Fitting a Minibinder to a Fido Domain

A protein surface that mixes nonpolar patches with amides, hydroxyls and exposed backbone poses a chemical problem. A binder gains by covering the nonpolar parts, but each polar group it buries gives up water and needs a new partner. Such a surface, formed by helices and their adjoining loops, was the site addressed here on a Fido domain-containing protein from Lactobacillales. Every structure and every effect on binding described below was computed, not measured.

Target sequence: MNFLTENNLITINAYLIQRYSPGEDVGVKVPEALDMTVNSVHTSLFGEEMYPTLFDKSAVLFINLIKKHCFYNANKRTAYHALATFLQMNNYEILLETDDAVEFCVMVATWDDEFDILKKKVRNTIKDNSKALDV

Starting minibinder, 77 residues: MSKEERKAQNNEIFYKVQKTKFKDEPEVLKLLKLLSTGDYTAEDLEKFLKDNPDLSDSVKDIVQQLIKAVKKYDAAR

Predicted structure:
């Protein structure tokens, strides 16, 4: 499985701001949050991965990029492009239309209930809207 | 596979994915080749500006903002 690094996420943030919202500040607002976000996909408890599948890892990555506010700007847009990039690096393509992708980001950003419910909802949405790429 | 080989593989795959998103932007693709290392430094980015004086103002601004972001992130960890 191929993984995004902190510098990969900073790169995505910088390009999205320059291309779609030039004039907004590029960069990491909360470096500790970014570090935790990247490493959290590998979390193990009692020798078992908490996020064993690509879709489980995708869900926790996406949720944390939106909710932890790692960047000064473009946190939702960065999170979605990071999700799409991570899936594509692992031979999957997410197939949400633009309006559905925006609604998905907003649902995550405004979620105020149990984290485990959100995580399962996000994982299922990603899985149900992704297709395997031919190698 | 060694740690170095796995890192190189991840960086190559990241580059290929970003290349599909920016295929019509040749100056961005030139920068993406550097960024595909995944562990690029502020010094690498500063050298890139020096070696490429004819970049558009838009691409120069991206690189200058990346330099600031990388320096701030590195200082914080």

In the starting model, binder helix 1 laid F14 against target L4, N8, I12, T85 and M89. Helix 2 met target T11 and Y15, and the following loop hydrogen-bonded to target N7. Helix 4 ran from target Y15 and Q18 toward target P31. Each variant carried one swap in the binder and was compared with the template, meaning the best design up to that point.

The swap L66Q, in helix 4, appeared in the calculations to compromise binding. Leucine had packed against target A14, whereas glutamine only grazed target I10, T11 and A14, and binder L32 and L35 lost their packing on target Y15. An alanine methyl group offers an amide no hydrogen bond, which probably made this a poor place for a polar side chain.

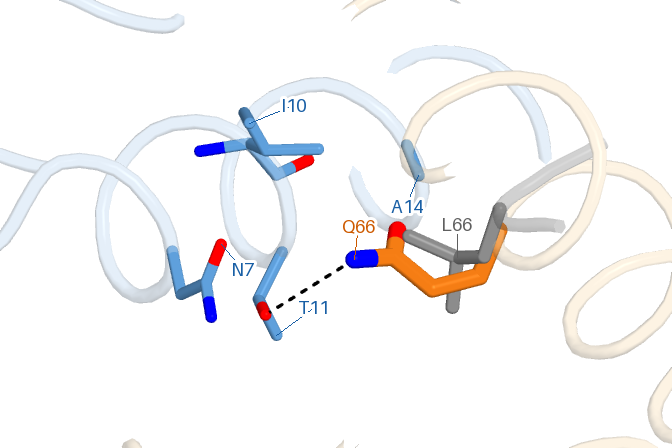
L66Q, with the old side chain in gray, the new one in orange and target N7, I10, T11 and A14 in blue. Dashes in these pictures mark polar contacts in a single prediction; the text goes by what most predictions agree on, which may be fewer bonds.

Variant E25L brought a large loss of predicted affinity. The glutamate, in the loop before helix 2, had made no steady contact with the target, yet with leucine the complex could not be modelled reliably. The contacts did not explain this result.

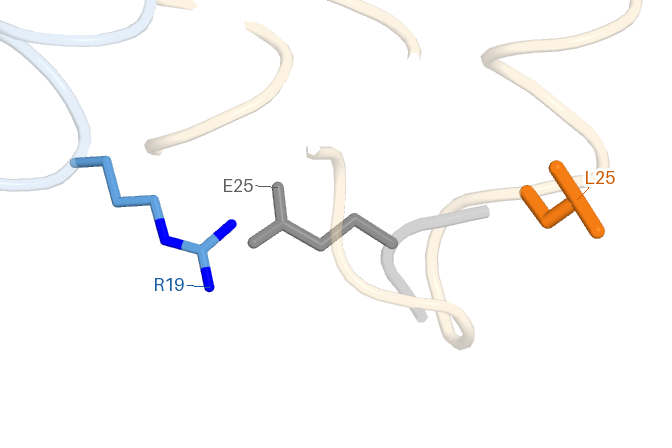
E25L near target R19, with the variant laid onto the earlier design's pose.

The model estimated that Y40N, in the loop after helix 2, left binding essentially unchanged. Tyrosine had packed on target N7 and hydrogen-bonded to both N7 and T11. Asparagine kept only the packing on N7, and the bond from the binder G38 backbone to N7 also disappeared. The tyrosine's bonds thus seemed dispensable in this template, which was retained.

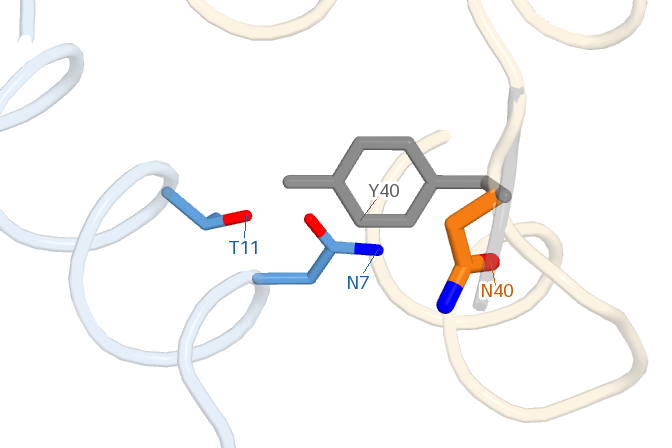
Y40N beside target N7 and T11.

Applied to the template, K21S in helix 1 was predicted to disfavor binding. Lysine had only brushed target R19, T85 and Q88, and the serine variant had no dependable placement on the target. Serine has less reach and favors helices less than lysine, but such faint contacts could not establish the cause.

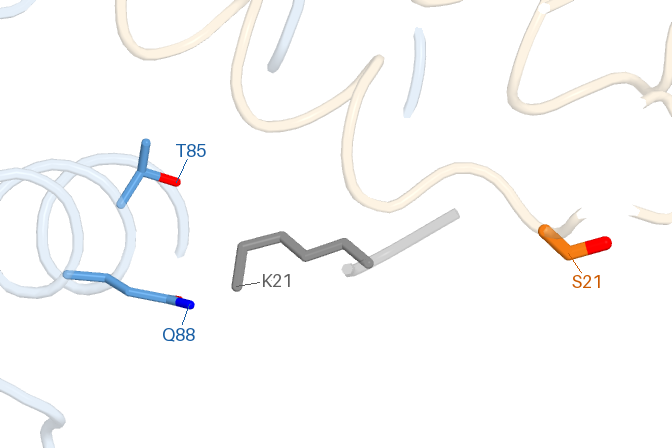
K21S near target T85 and Q88, with the variant laid onto the earlier design's pose.

The swap L66E appeared to weaken the computed binding. Leucine's packing on target A14 gave way to a complex of uncertain geometry. Burying a carboxylate against a methyl group is costly, and together with the glutamine result this suggested that the position needed a nonpolar side chain.

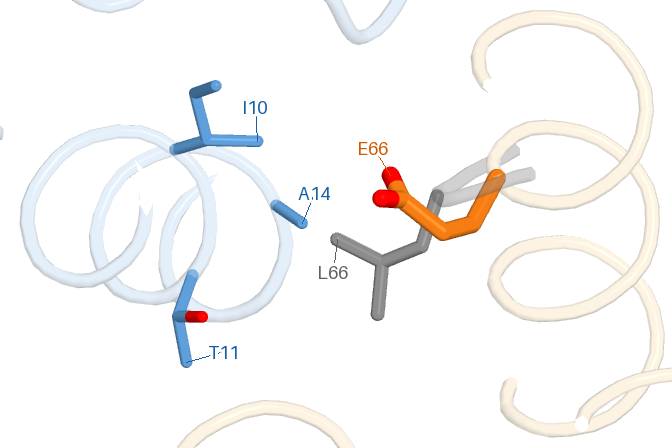
L66E beside target I10, T11 and A14.

Variant A76K, at the end of helix 4, matched the template in predicted affinity and was not kept. Alanine and lysine both packed on target P31. At this edge of the interface, the lysine's charged tip could presumably stay in water.

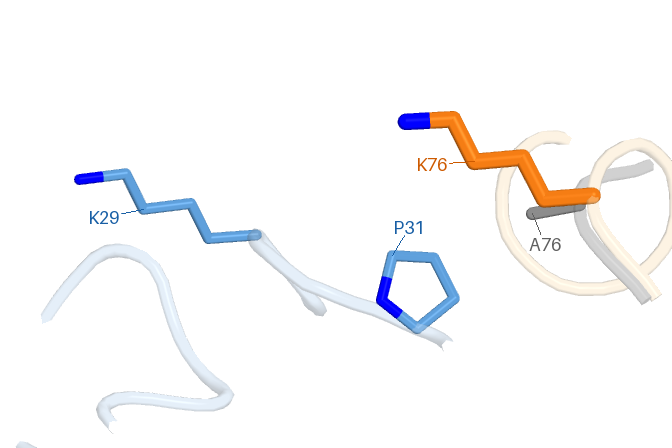
A76K beside target K29 and P31.

By the model's estimate, Q65R in helix 4 boosted binding greatly. Glutamine had simply packed on target V26. Arginine kept that contact and also hydrogen-bonded to the backbone of target P22 and E24. Loops often leave carbonyl oxygens exposed, and a guanidinium group on a long side chain is well suited to reach them. Elsewhere, binder N10, K21 and G38 gained bonds to target F3, T85 and T5, respectively. This variant became the template.

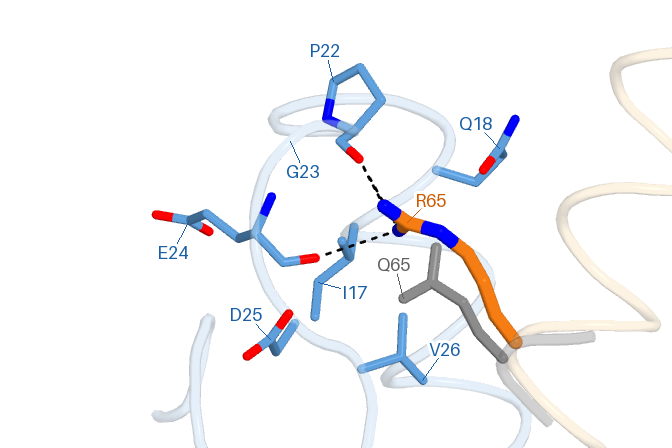
Q65R with target I17, Q18 and the stretch from P22 to V26.

On the new template, I13D in helix 1 was predicted to favor binding. Isoleucine had been packing on target M89, while aspartate packed against target N2 and hydrogen-bonded to it. A polar side chain plausibly suited this spot beside the target's amino terminus better than a branched hydrocarbon. The swap was carried forward alongside Q65R.

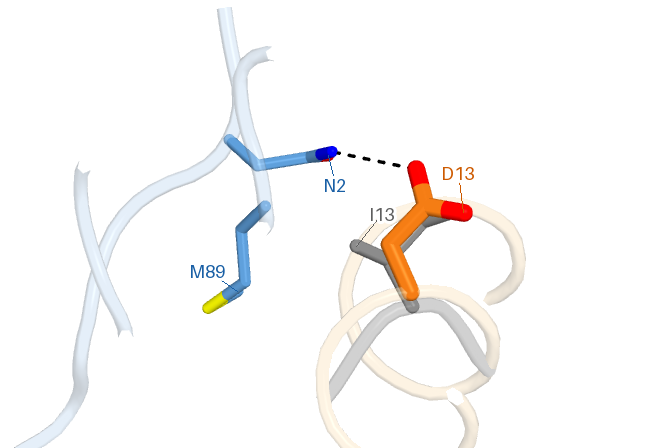
I13D beside target N2 and M89.

In the calculations, F14R appeared to compromise binding severely. Phenylalanine in helix 1 had nestled among target L4, N8, I12, T85 and M89, and with arginine no credible arrangement of the complex emerged. This largely nonpolar pocket probably could neither compensate a buried charge nor do without the ring that filled it.

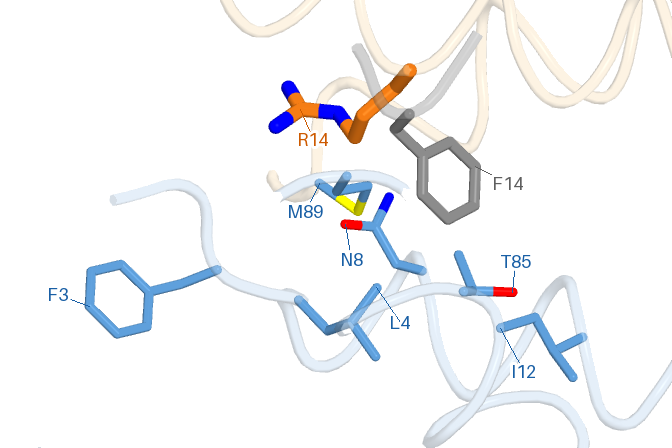
F14R among target F3, L4, N8, I12, T85 and M89, with the variant laid onto the earlier design's pose.

Variant L35Q, in helix 2, lost predicted affinity. Glutamine preserved leucine's packing on target T11 and added hydrogen bonds to T11 and the backbone of target N7, while binder E25 gained contacts with target Y15 and R19. However, binder Q18, G38 and Y40 lost bonds to target T85, T5 and the N7 backbone, respectively. The new polar contacts seemingly failed to repay the disturbance around them.

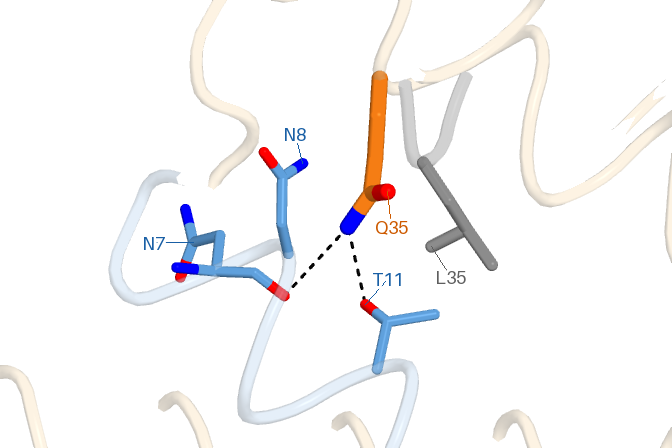
L35Q beside target N7, N8 and T11.

The model estimated that V28Q, also in helix 2, strengthened binding. In this template valine had no steady target contact, but the longer glutamine hydrogen-bonded to target Y15. Binder L35 and I62 also regained packing on that tyrosine. A polar partner may have helped settle Y15 against its nonpolar neighbors. V28Q joined Q65R and I13D in the template.

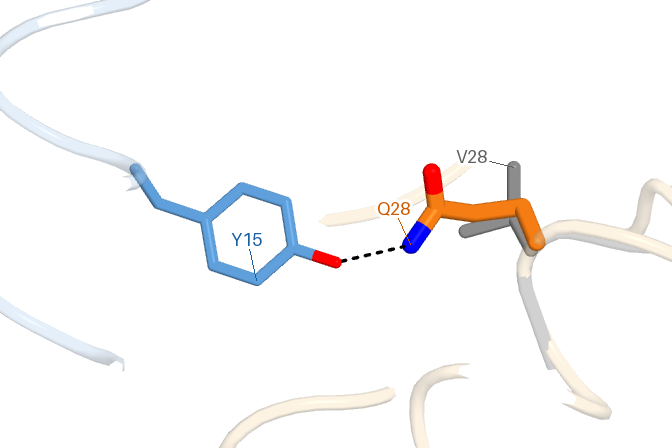
V28Q beside target Y15.

Applied to that template, L35K strongly disfavored binding in the prediction. Leucine had packed on target T11 and Y15, whereas lysine held no lasting contact, and binder L66 came away from target A14. A new salt bridge between binder E25 and target R19 did not make up the difference. The likely cost was the loss of nonpolar cover over the target helix.

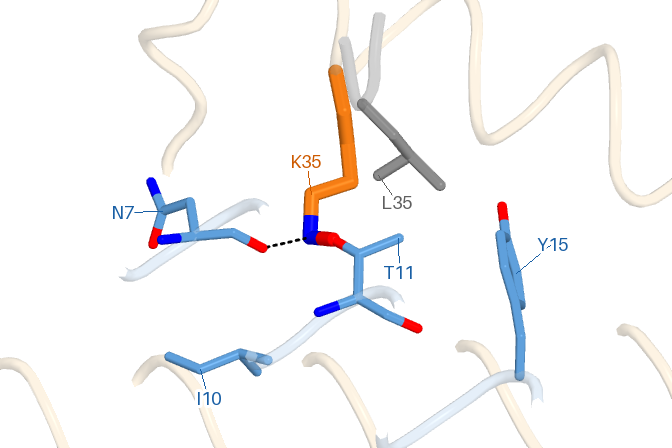
L35K with target N7, I10, T11 and Y15.

The swap D13K appeared to be neutral for computed binding. Aspartate now packed on both target N2 and M89, and lysine did the same without the hydrogen bond to N2. Since reversing the charge made little difference, the earlier gain here probably depended on polar character more than on a negative charge or that particular bond. Aspartate stayed.

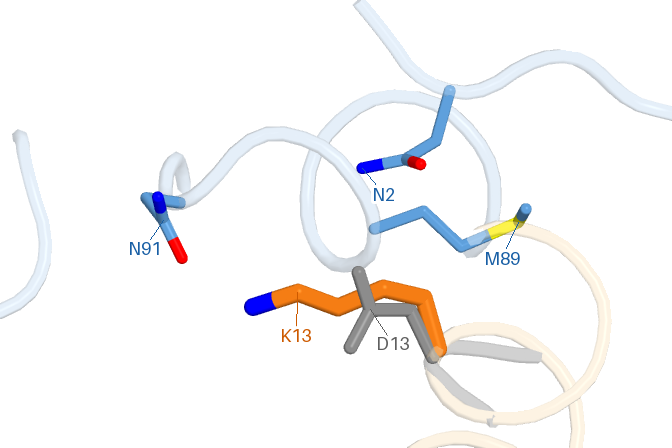
D13K with target N2, M89 and N91.

Variant R65I suffered a steep drop in predicted affinity. Isoleucine still packed on target V26 but could not bond to the backbone of target P22 and E24. The binder shifted on the target, and its D13 and V17 lost packing at the far side of the site, including on target M89. Glutamine, arginine and isoleucine had all touched V26, so the backbone bonds were the likely source of arginine's advantage.

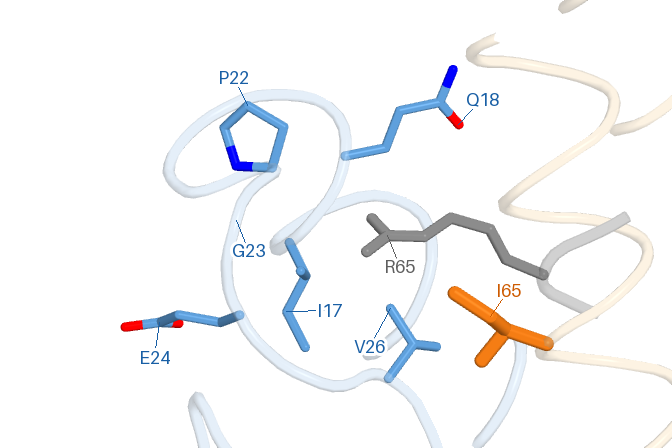
R65I with target I17, Q18, P22, G23, E24 and V26.

By the model's estimate, A76H did not appreciably change binding. Histidine rested on target P31 just as alanine and lysine had, consistent with a tolerant position where extra bulk earned nothing. Alanine was retained.

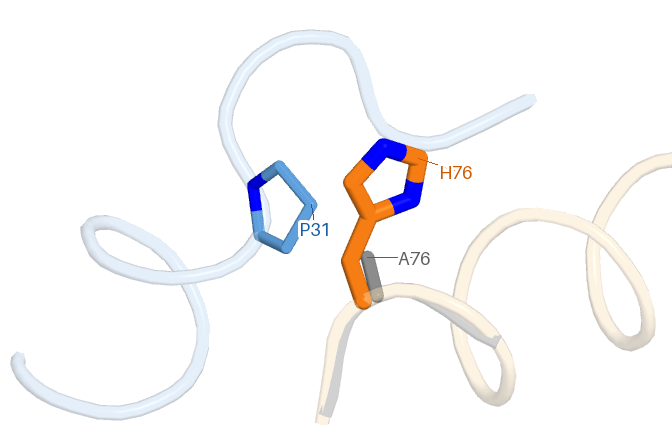
A76H beside target P31.

Placed in the template, I62W in helix 4 was predicted to be binding-neutral. Tryptophan kept isoleucine's packing on target A14, Y15 and Q18 and added a hydrogen bond to the A14 backbone. Binder D24 gained contacts with target Y15 and R19, but binder S58 lost its bond to target Q18 and binder R65 its packing on target V26. Gains and losses may have cancelled, and isoleucine remained.

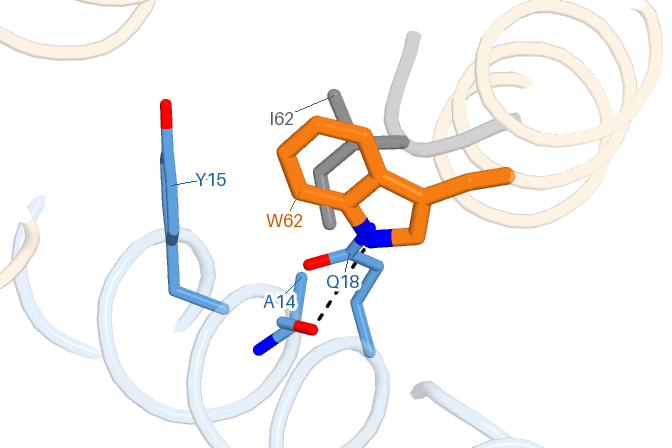
I62W with target A14, Y15 and Q18.

The swap L35R appeared to compromise the modelled binding badly. Arginine packed on target T11 and hydrogen-bonded to it, but lacked leucine's contact with target Y15. Binder I62 also left Y15, and binder Y73 lost its bond to target D35, although binder K21, E25 and Q28 found new contacts. Glutamine, lysine and arginine had now all fallen short here, suggesting that nonpolar packing mattered more than added hydrogen bonds.

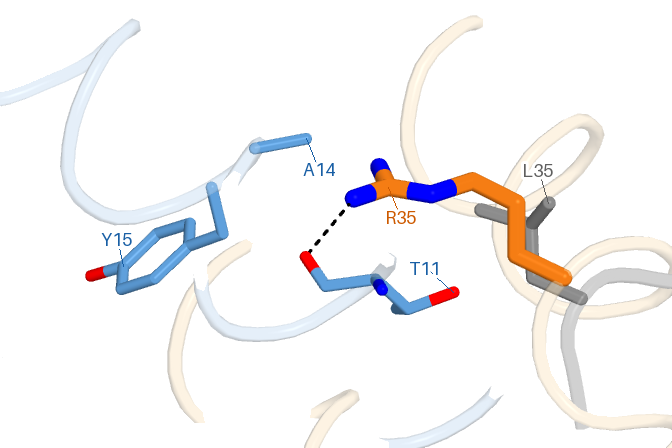
L35R with target T11, A14 and Y15.

Variant Y40H showed a large loss of predicted affinity. Histidine packed on target N7, I10 and T11 and kept the hydrogen bond to T11, but not tyrosine's bonds to N7. Binder R6 and N10 also lost contacts with target M1, N2 and F3. Asparagine had given up the N7 bonds harmlessly in an earlier template, so their absence alone was not a sufficient explanation. The loosened hold on the target's amino terminus may have contributed.

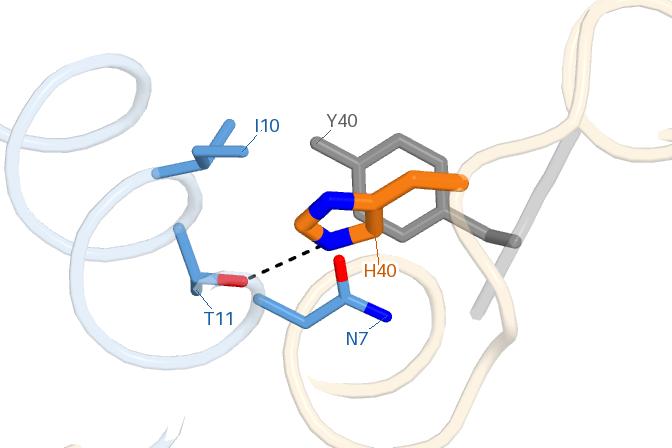
Y40H with target N7, I10 and T11, with the old binder laid onto the new pose.

The model estimated that G38S, in the same loop, diminished binding. The glycine backbone had hydrogen-bonded to target T5. Serine packed against T5 instead, and its backbone bonded to target N7. Glycine can adopt turn geometries that strain other residues, so the added side chain may have made the loop fit less well.

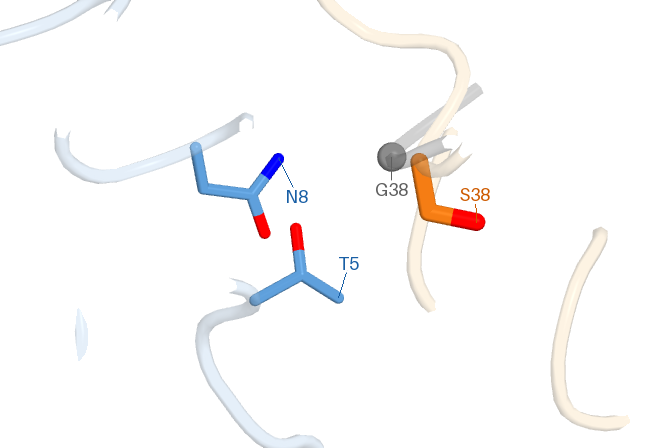
G38S beside target T5 and N8.

The best design overall was therefore the template carrying I13D + V28Q + Q65R. Its predicted binding was far better than that of the starting design, and its interface was modelled with confidence.

Final sequence: MSKEERKAQNNEDFYKVQKTKFKDEPEQLKLLKLLSTGDYTAEDLEKFLKDNPDLSDSVKDIVQRLIKAVKKYDAAR

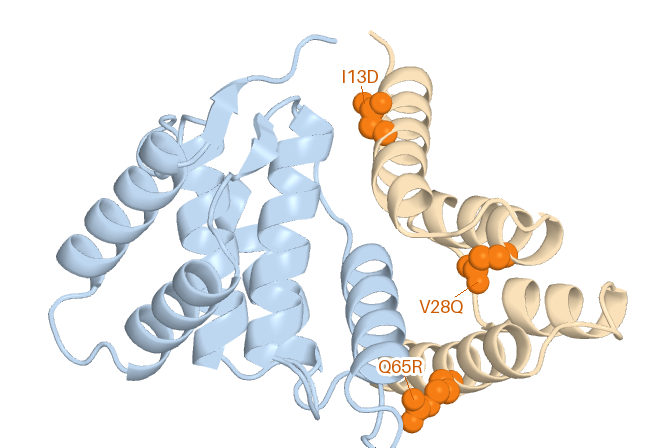
The whole final complex, with the target in pale blue, the binder in pale orange and the side chains that differ from the start as orange spheres.

Taken together, the predictions favored a nonpolar center with polar side chains at its rim. The center comprised binder F14 in the pocket lined by target L4, I12 and M89, binder L35 over target T11 and Y15, and binder L66 against target I10 and A14. Binder position 62 accepted either isoleucine or tryptophan beside target Y15. At the rim, the largest predicted gain came from arginine at binder position 65, reaching the backbone of target P22 and E24. The predictions also favored glutamine at binder position 28 as a partner for target Y15, and a polar residue of either charge at position 13 beside target N2. Position 76 accepted every side chain tried.

The swaps to avoid, on these predictions, were a charge at binder position 14, polar or charged residues at 35 and 66, and a side chain unable to donate hydrogen bonds at 65. Glycine was preferred to serine at 38 and tyrosine to histidine at 40, and binder K21 and E25 were better kept despite their scant contact with the target. New hydrogen bonds were favored where they added to the existing packing, and not where they came at the price of a central nonpolar side chain.